The site on this thioredoxin-dependent peroxiredoxin, from a Bacteroidota bacterium, posed a mixed chemical problem: exposed hydrophobic side chains, many on loops, lay beside lysines and backbone polar groups that are costly to strip of water.

Target sequence: MSTKLKPGDIAPDFELFDQNLNKFRLGDLINDKPVVIFFYPKDETKICTKEACCFRDKYDEFIKHGVEVIGISCDSVESHQIFSDKHKLPYRILSDREGSVKDAYGVSKVLGIIKGRETFVVNKEGKIIKIYRDAFSGEEHVEQALEALN

Starting design, a 91-residue minibinder: GLERQARRTAYTIRMARLIMRKGLPKLRASRADFLHIRRNRGNYTRQELRDARELFLEYRDMYRTLYAAYFRQRRVLAYLNRRGGLNVPIN

Here is the predicted structure of the unmutated complex.
């Protein structure tokens, strides 16, 4: 029996360190602001770089909606710092070294062979209102997230 | 048993096909961009050419991985159906 998350579900809470060693806890944003969470496979690959840079290039639109944008991968804090600095990412990217948050969100390898790429839009009540899953897309994740906020 | 394995194999084949269908346009577009830039490199930086090449190769490697898995699983399903006296379809 699969327990994949779906729109309407409560987003699992978590606490992770960002690229500057500051703690991020999803629960702290409940009743404050919506959150866009994008899980990506690995810092510095070209598809992941396109995705991250597209979120950066559209960042002002997310801020206009009062939305927090965060990226999550299993890379180290140090890798995230380098990746973030190199590409001037204005949002937080969180280090899920153990993969426990990825697992809690049901982000798994597609068919056990292709690393998953999934974006969750969480409203300020903590409910998931959009899930977009596409291992091949970078830019579409951003478009789908913005669509869910309008 | 063999029927459960065959059903699981059929599901994997169907999902691989769907994912390949979504990925093929990305592969084609990235290949076209790379070839265009390579053919017109006087209009592009070396970094732009390198980035286009690497993006194409990433999509190609992902697609080739799915392609290999798709055909491997089709052969596995055919074997399971024959061995188990089954007729589990892909559809």
């Amino acid at each position: 029996m699969s327990t994949k998350l779906k729109p309407g579900d409560i987003a699992p809470d978590f606490e992770l360190f960002d690229q500057n060693l500051n703690k991020f806890r999803l629960g702290d944003l409940i009743n404050d602001k919506p959150v866009v969470i994008f899980f990506y496979p690995k810092d510095e690959t070209k598809i992941c770089t396109k995705e991250a840079c597209c979120f950066r290039d559209k960042y002002d639109e997310f801020i206009k909606h009062g939305v927090e944008v965060i990226g999550i991968s299993c890379d180290s804090v140090e890798s995230h710092q380098i990746f973030s600095d190199k590409h001037k990412l204005p949002y937080r990217i969180l280090s899920d070294r153990e993969g426990s948050v990825k697992d809690a969100y049901g982000v798994s390898k597609v068919l056990g062979i292709i690393k998953g790429r999934e974006t969750f839009v969480v409203n300020k009540e903590g409910k998931i209102i959009k899930i977009y899953r596409d291992a091949f897309s970078g830019e579409e994740h951003v478009e789908q997230a913005l669509e869910a906020l309008n | 048993g063999l029927e459960r394995q065959a059903r699981r194999t059929a599901y994997t084949i169907r999902m691989a096909r769907l994912i390949m269908r979504k990925g093929l346009p990305k592969l084609r577009a990235s290949r076209a961009d790379f070839l265009h830039i390579r053919r017109n490199r006087g209009n592009y930086t070396r970094q732009e050419l390198r980035d286009a090449r690497e993006l194409f190769l990433e999509y190609r490697d992902m697609y080739r991985t799915l392609y290999a898995a798709y055909f491997r699983q089709r052969r596995v399903l055919a074997y399971l159906n024959r061995r188990g006296g089954l007729n589990v379809p892909i559809n």

The binder's second helix ran from target K46 and I47 across to F136, I114 and I113, while its first helix met target V110, L111 and F136. All structures and binding effects here were computed predictions, not measurements.

## Mutant 1: D51M/E58K

Two acids on binder helix 2 were replaced. D51 had formed a salt bridge with target K46, and E58 had hydrogen-bonded to the backbone of target K46 and I47. The modeling suggested far looser binding than for the starting design, with no reliable placement of the binder. Removing two negative charges and adding a positive one beside a lysine was probably unfavorable.

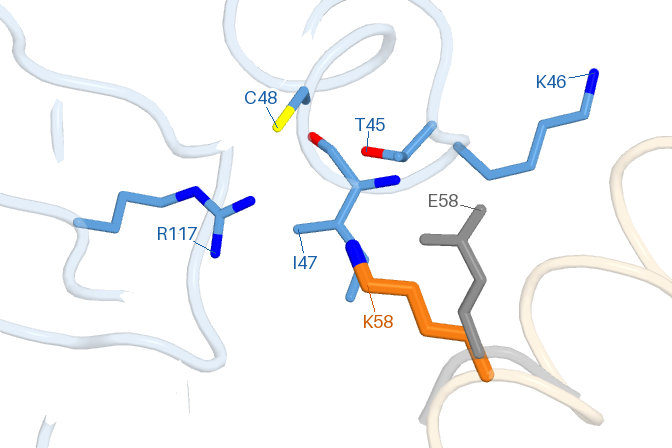
Binder E58K overlaid on the earlier design's pose near target T45, K46 and I47, with the old side chain gray, the new one orange and target residues blue. Dashes in these pictures mark polar contacts in a single prediction; the text counts only contacts that most of the models share.

## Mutant 2: K22L/D51Q

Binder K22, on helix 1, had only grazed target D134, while D51 had paired with target K46. With these mutations in place, predicted binding was far weaker than at the start. No dependable complex emerged. Glutamine cannot form the salt bridge, a loss shared with D51M, though K22L may also have contributed.

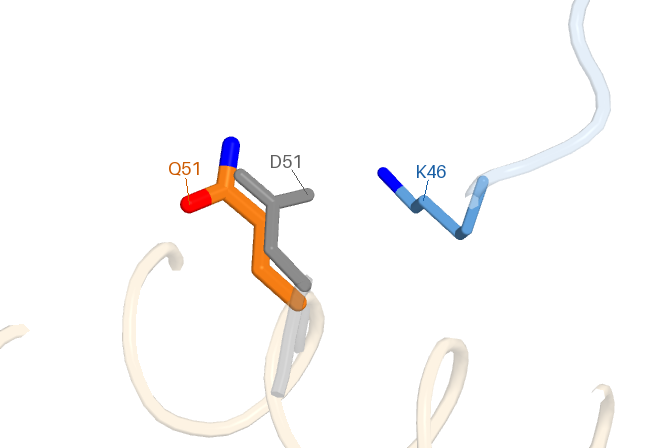
Binder D51Q beside target K46.

## Mutant 3: K26V/M62R

Binder K26 had brushed target F136 and S137, and M62 had nestled against target I114, A135 and F136. The predicted effect on target engagement was a large reduction from the start. The binder's position became uncertain, plausibly because arginine brought a charge into a hydrophobic patch.

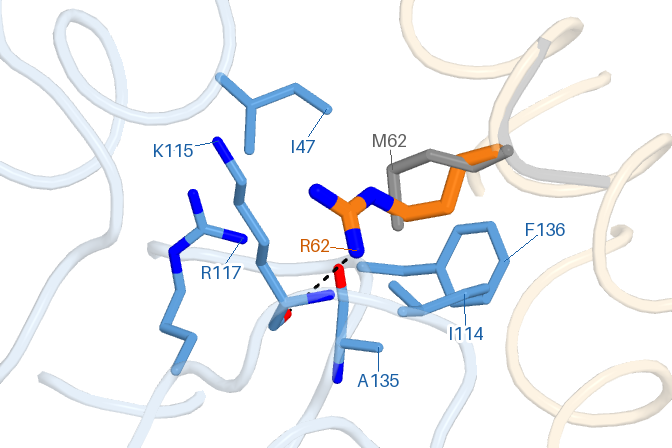
Binder M62R among target I47, I114, A135 and F136.

## Mutant 4: G23F/K26R

Both helix 1 residues had made only glancing contact with target F136, and K26 also with target S137. Binding came out weaker in the prediction than for the starting design. Both new side chains rested against target F136 and R26 formed a salt bridge with target D134, while binder M62 lost target A135. These mostly favorable-looking changes did not explain the decline.

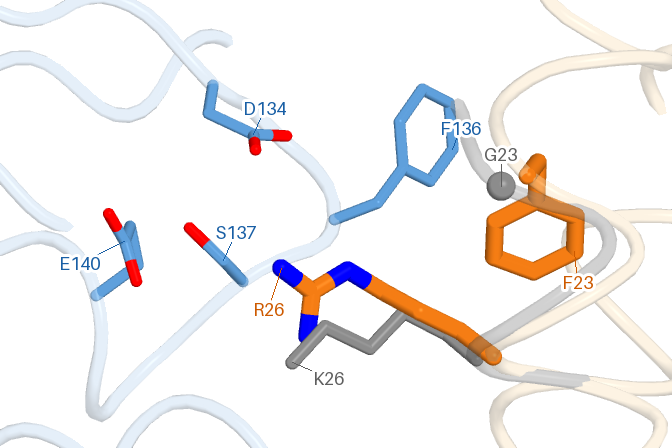
Binder G23F/K26R near target D134, F136 and S137.

## Mutant 5: E58R/L66A

Binder E58 had held the backbone of target K46 and I47, and L66, two turns along, had covered target I114 and F136. The modeling pointed to much looser binding than at the start and gave no trustworthy pose. Arginine probably clashed electrostatically with target K46, as lysine may have done, while alanine offered less hydrophobic surface.

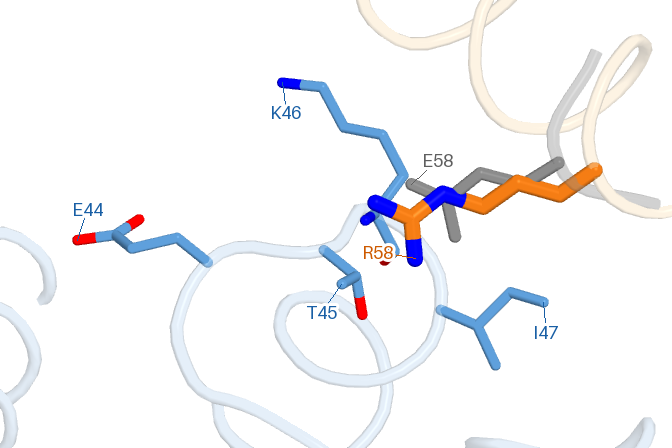
Binder E58R overlaid on the earlier design's pose near target T45, K46 and I47.

## Mutant 6: D33N/A69F

Binder D33, on helix 1, had no persistent target contact, and A69, on helix 2, scarcely reached target I113. With this pair in place, predicted binding was stronger than at the start. F69 lay against target L111 and I113, while N33 stayed out of the interface. Burying these nonpolar side chains under a ring was the likeliest reason, although neither mutation was tested alone. Both were carried forward.

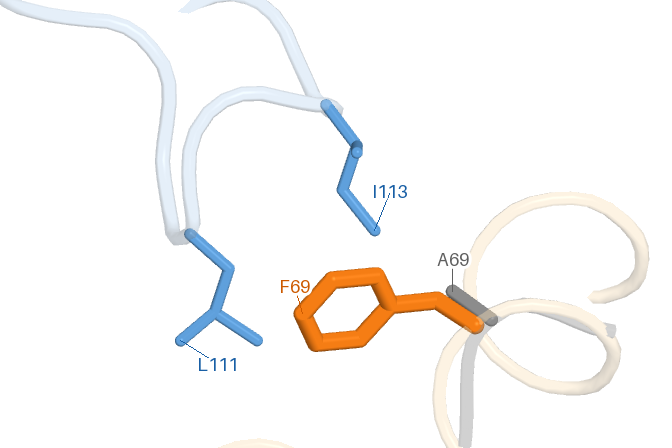
Binder A69F beside target L111 and I113.

## Mutant 7: E54D/M62F

Binder E54 had formed a salt bridge with target K46, and M62 had contacted target I114, A135 and F136. Predicted engagement fell sharply relative to the best design so far. D54 still touched the lysine but lost the bridge, presumably because aspartate is one carbon shorter. F62 kept methionine's partners, yet contacts elsewhere with target V110, K50 and I113 dropped away, suggesting a shifted fit.

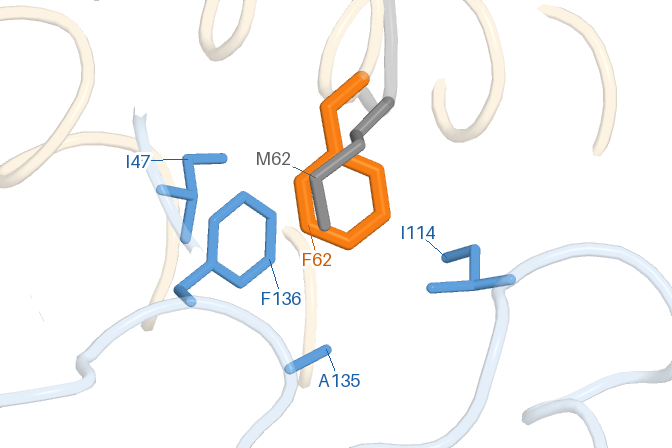
Binder M62F among target I47, I114, A135 and F136.

## Mutant 8: M62F/N81E

The same change to binder M62, against target I114, A135 and F136, came with one at N81, outside the interface on helix 2. Computed binding came out weaker than for the best design so far. F62 kept those partners and E81 found none. Binder T12 gained target L111, while binder I19 again lost target V110, so the rigid ring may have disturbed how helix 1 sat.

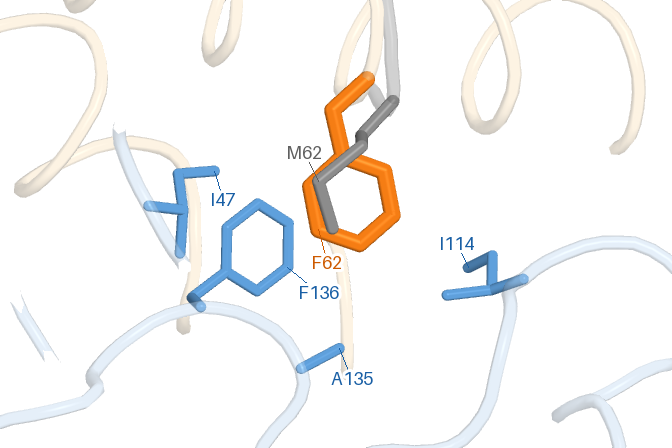
Binder M62F with target I47, I114, A135 and F136.

## Mutant 9: I19Y/G23V

On binder helix 1, I19 had contacted target V110, L111 and F136, while G23 had hardly reached that phenylalanine. The modeled complex suggested tighter binding than for the best design so far. Y19 kept the same partners and V23 leaned on target F136. Binder M15 gained target L111 and binder M62 traded target A135 for I47, while binder L55 and Y59 lost target I47 and F136, respectively. Helix 1 probably covered the hydrophobic patch more fully. Both mutations were kept.

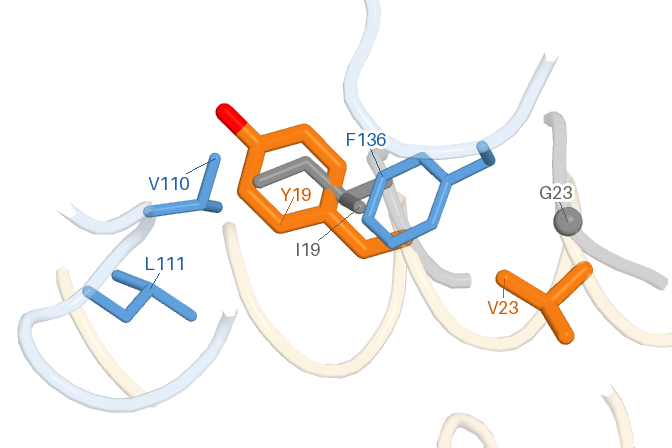
Binder I19Y/G23V near target V110, L111 and F136.

## Mutant 10: T65L/L66Q

These helix 2 neighbors had touched the hydrophobic patch, T65 at target I113 and I114, and L66 at target F136. With both replaced, binding was expected to be far weaker than for the best design so far. The binder could not be placed reliably. Burying glutamine's polar amide was a plausible cost, as was crowding from the larger leucine.

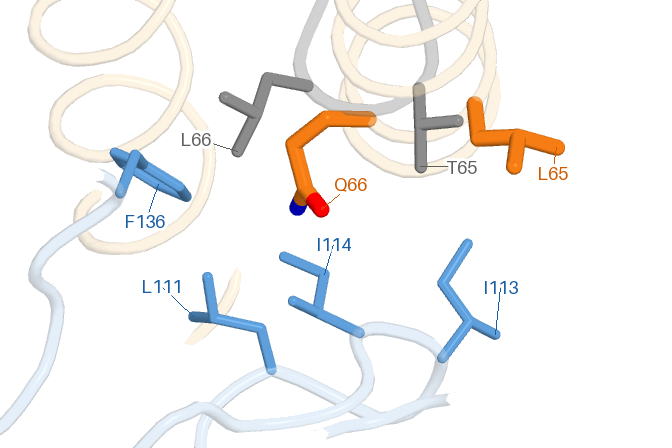
Binder T65L/L66Q near target L111, I113, I114 and F136.

## Mutant 11: Y19R/L66F

Binder Y19 had covered target V110, L111 and F136, with binder L66 also meeting the last. Predicted engagement was greatly reduced against the best design so far. F66 reached target V110, L111, I113, I114 and F136, but R19 lost target L111, and binder K26 and M62 lost target F136 and I47, respectively. The ring's many contacts may have reflected crowding, and arginine probably suited this nonpolar surface poorly.

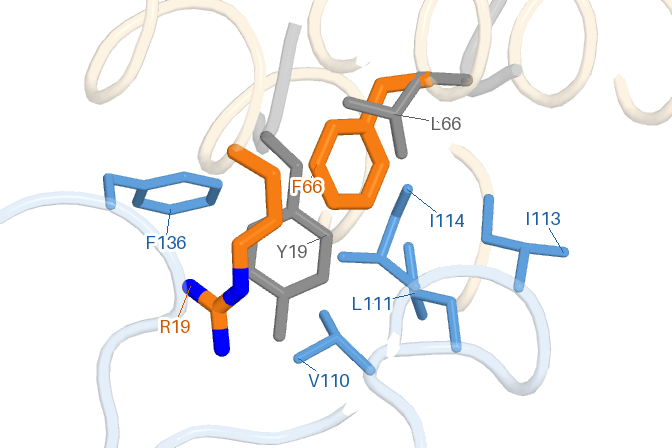
Binder Y19R/L66F among target V110, L111, I113, I114 and F136.

## Mutant 12: A16P/E54M

Binder A16 had lightly touched target L111, and E54 had paired with target K46. Modeled binding came out weaker than for the best design so far. P16 sat against the leucine, and M54 stayed beside the lysine without a salt bridge. The missing charge pair was a likely cost, and proline may also have strained helix 1.

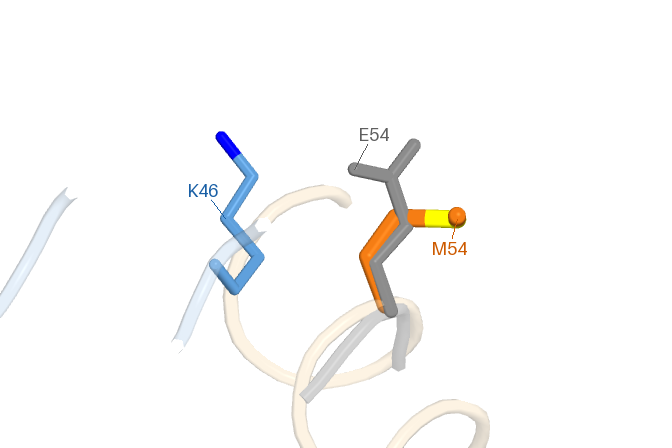
Binder E54M beside target K46.

## Mutant 13: P25G/M62F

Binder P25, in helix 1, had no lasting target contact, while M62 now lay against target I47, I114 and F136. The modeled complex suggested tighter binding than for the best design so far, and both mutations were kept. F62 retained those partners and G25 had none. Binder L66 regained target I114, and binder M15 lost target L111. Since M62F had appeared in two weaker mutants, context seemed to matter: I19Y/G23V or removing the proline may have helped accommodate the ring, or P25G may have supplied the gain itself.

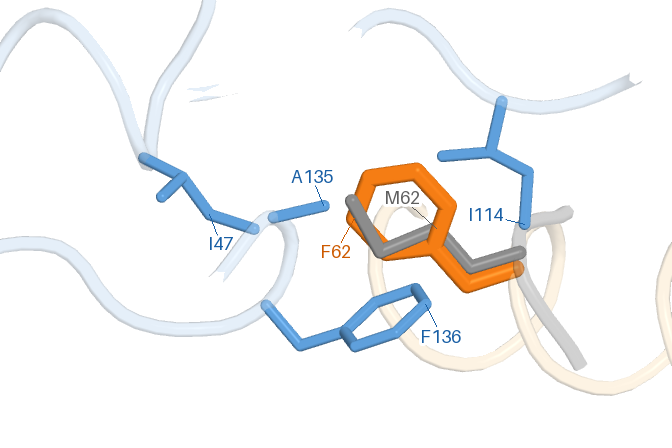
Binder M62F near target I47, I114, A135 and F136.

## Mutant 14: L55V/F69L

Binder L55 had rested against target K46 and K50, and F69 against target L111 and I113. With these smaller residues in place, predicted binding was weaker than for the best design so far. Both kept their partners, and binder M15 and E58 gained packing with target L111 and I47, respectively, so contacts alone gave no explanation. Less buried surface or valine's low helix propensity could have mattered.

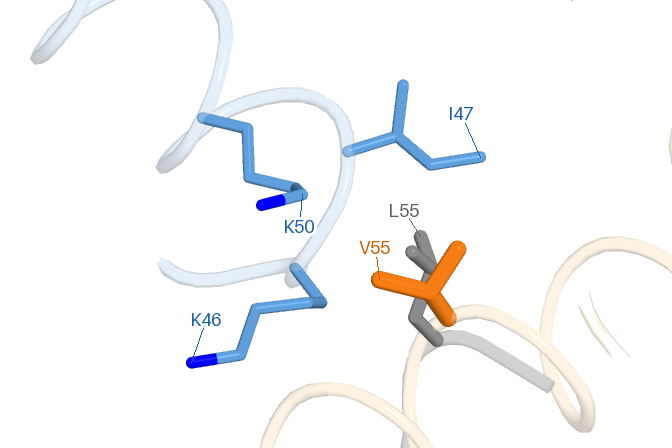
Binder L55V near target K46, I47 and K50.

## Mutant 15: K26M/Y59L

Binder K26 had lain against target F136, while Y59 had touched target I47 and hydrogen-bonded to the backbone of target F136. Predicted engagement was reduced relative to the best design so far. M26 kept its contact, but L59 scarcely reached the isoleucine, and binder T65 lost target I114. Losing tyrosine's length and hydroxyl seemed the likelier cause.

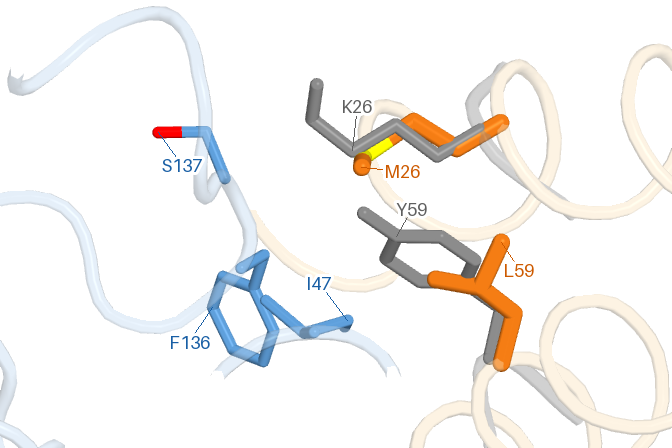
Binder K26M/Y59L near target I47, F136 and S137.

## Mutant 16: L55Y/F69Y

Tyrosines replaced binder L55, beside target K46 and K50, and binder F69, beside target L111 and I113. Computed binding came out about equal to the best design so far, which was retained. Both tyrosines kept those contacts, and binder Y55 and E58 added packing against target I47. Both positions apparently tolerated a large ring with a polar tip.

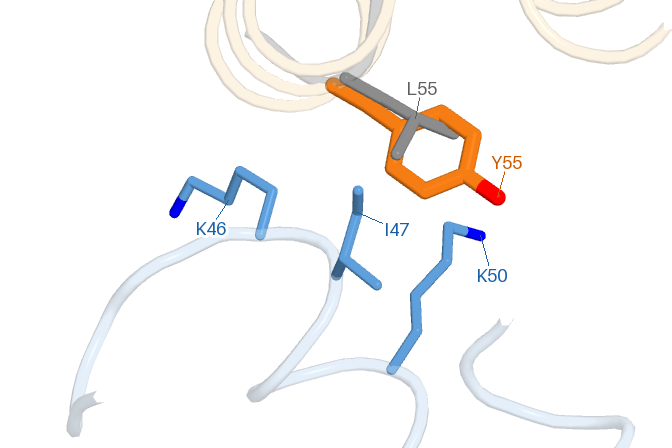
Binder L55Y near target K46, I47 and K50.

## Mutant 17: T65H/L66Y

Binder T65 and L66 had both touched target I114, and L66 also target F136. The modeling suggested far looser binding than for the best design so far, without a convincing bound arrangement. Two rings may have overfilled this stretch, though their separate effects were unknown.

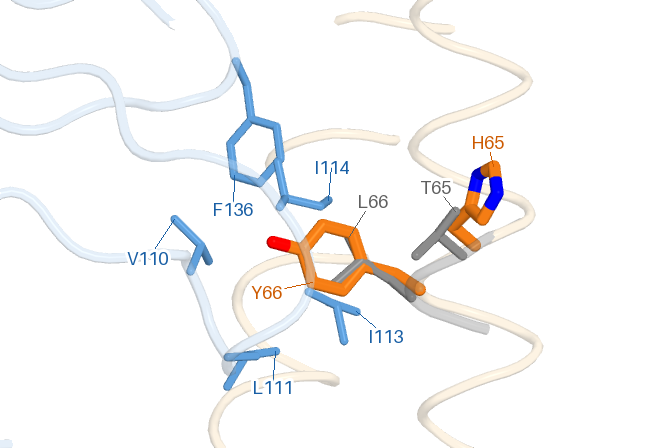
Binder T65H/L66Y among target V110, L111, I113, I114 and F136.

## Mutant 18: E54K/F69Q

Binder E54 had bridged to target K46, and F69 had covered target L111 and I113. With both mutations in place, predicted binding was weaker than for the best design so far. K54 still touched the target lysine but had no salt bridge, and Q69 kept only target I113. Charge repulsion and poorer hydrophobic coverage could each have contributed.

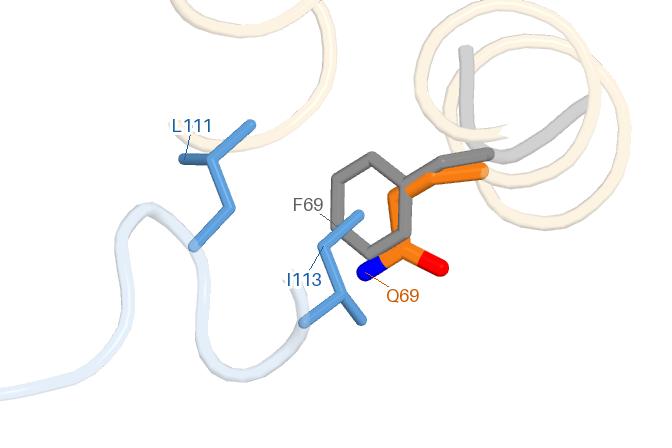
Binder F69Q beside target L111 and I113.

## What the predictions favored

The overall best was mutant 13, carrying I19Y/G23V/P25G/D33N/M62F/A69F. It had a confidently modeled interface and far better predicted binding than the start.

Final sequence: GLERQARRTAYTIRMARLYMRKVLGKLRASRANFLHIRRNRGNYTRQELRDARELFLEYRDFYRTLYAFYFRQRRVLAYLNRRGGLNVPIN

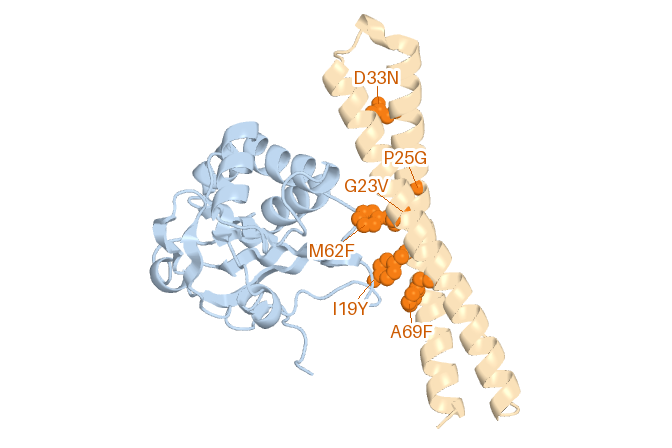
The whole final complex, with the target pale blue, the binder pale orange and side chains that differ from the start as orange spheres.

At the polar end, the predictions favored binder acids: D51 and E54 paired with target K46, and E58 hydrogen-bonded to the backbone of target K46 and I47. Binder Y59 added a hydrogen bond to the backbone of target F136, and binder K22 ended in a salt bridge with target D134.

Over the hydrophobic patch, they favored binder Y19 and V23 around target F136, an aromatic ring at binder position 69 over target L111 and I113, and the moderately sized T65 and L66 against target I114. Binder position 55 accepted leucine or tyrosine, and position 62 methionine or phenylalanine, depending on context.

Because mutations always came in pairs, these preferences remained inferences. With that caveat, the predictions argued against neutralizing or reversing the binder's interface acids, shortening E54 or Y59, putting charged or amide side chains on the hydrophobic patch, and adding bulk at binder positions 65 and 66.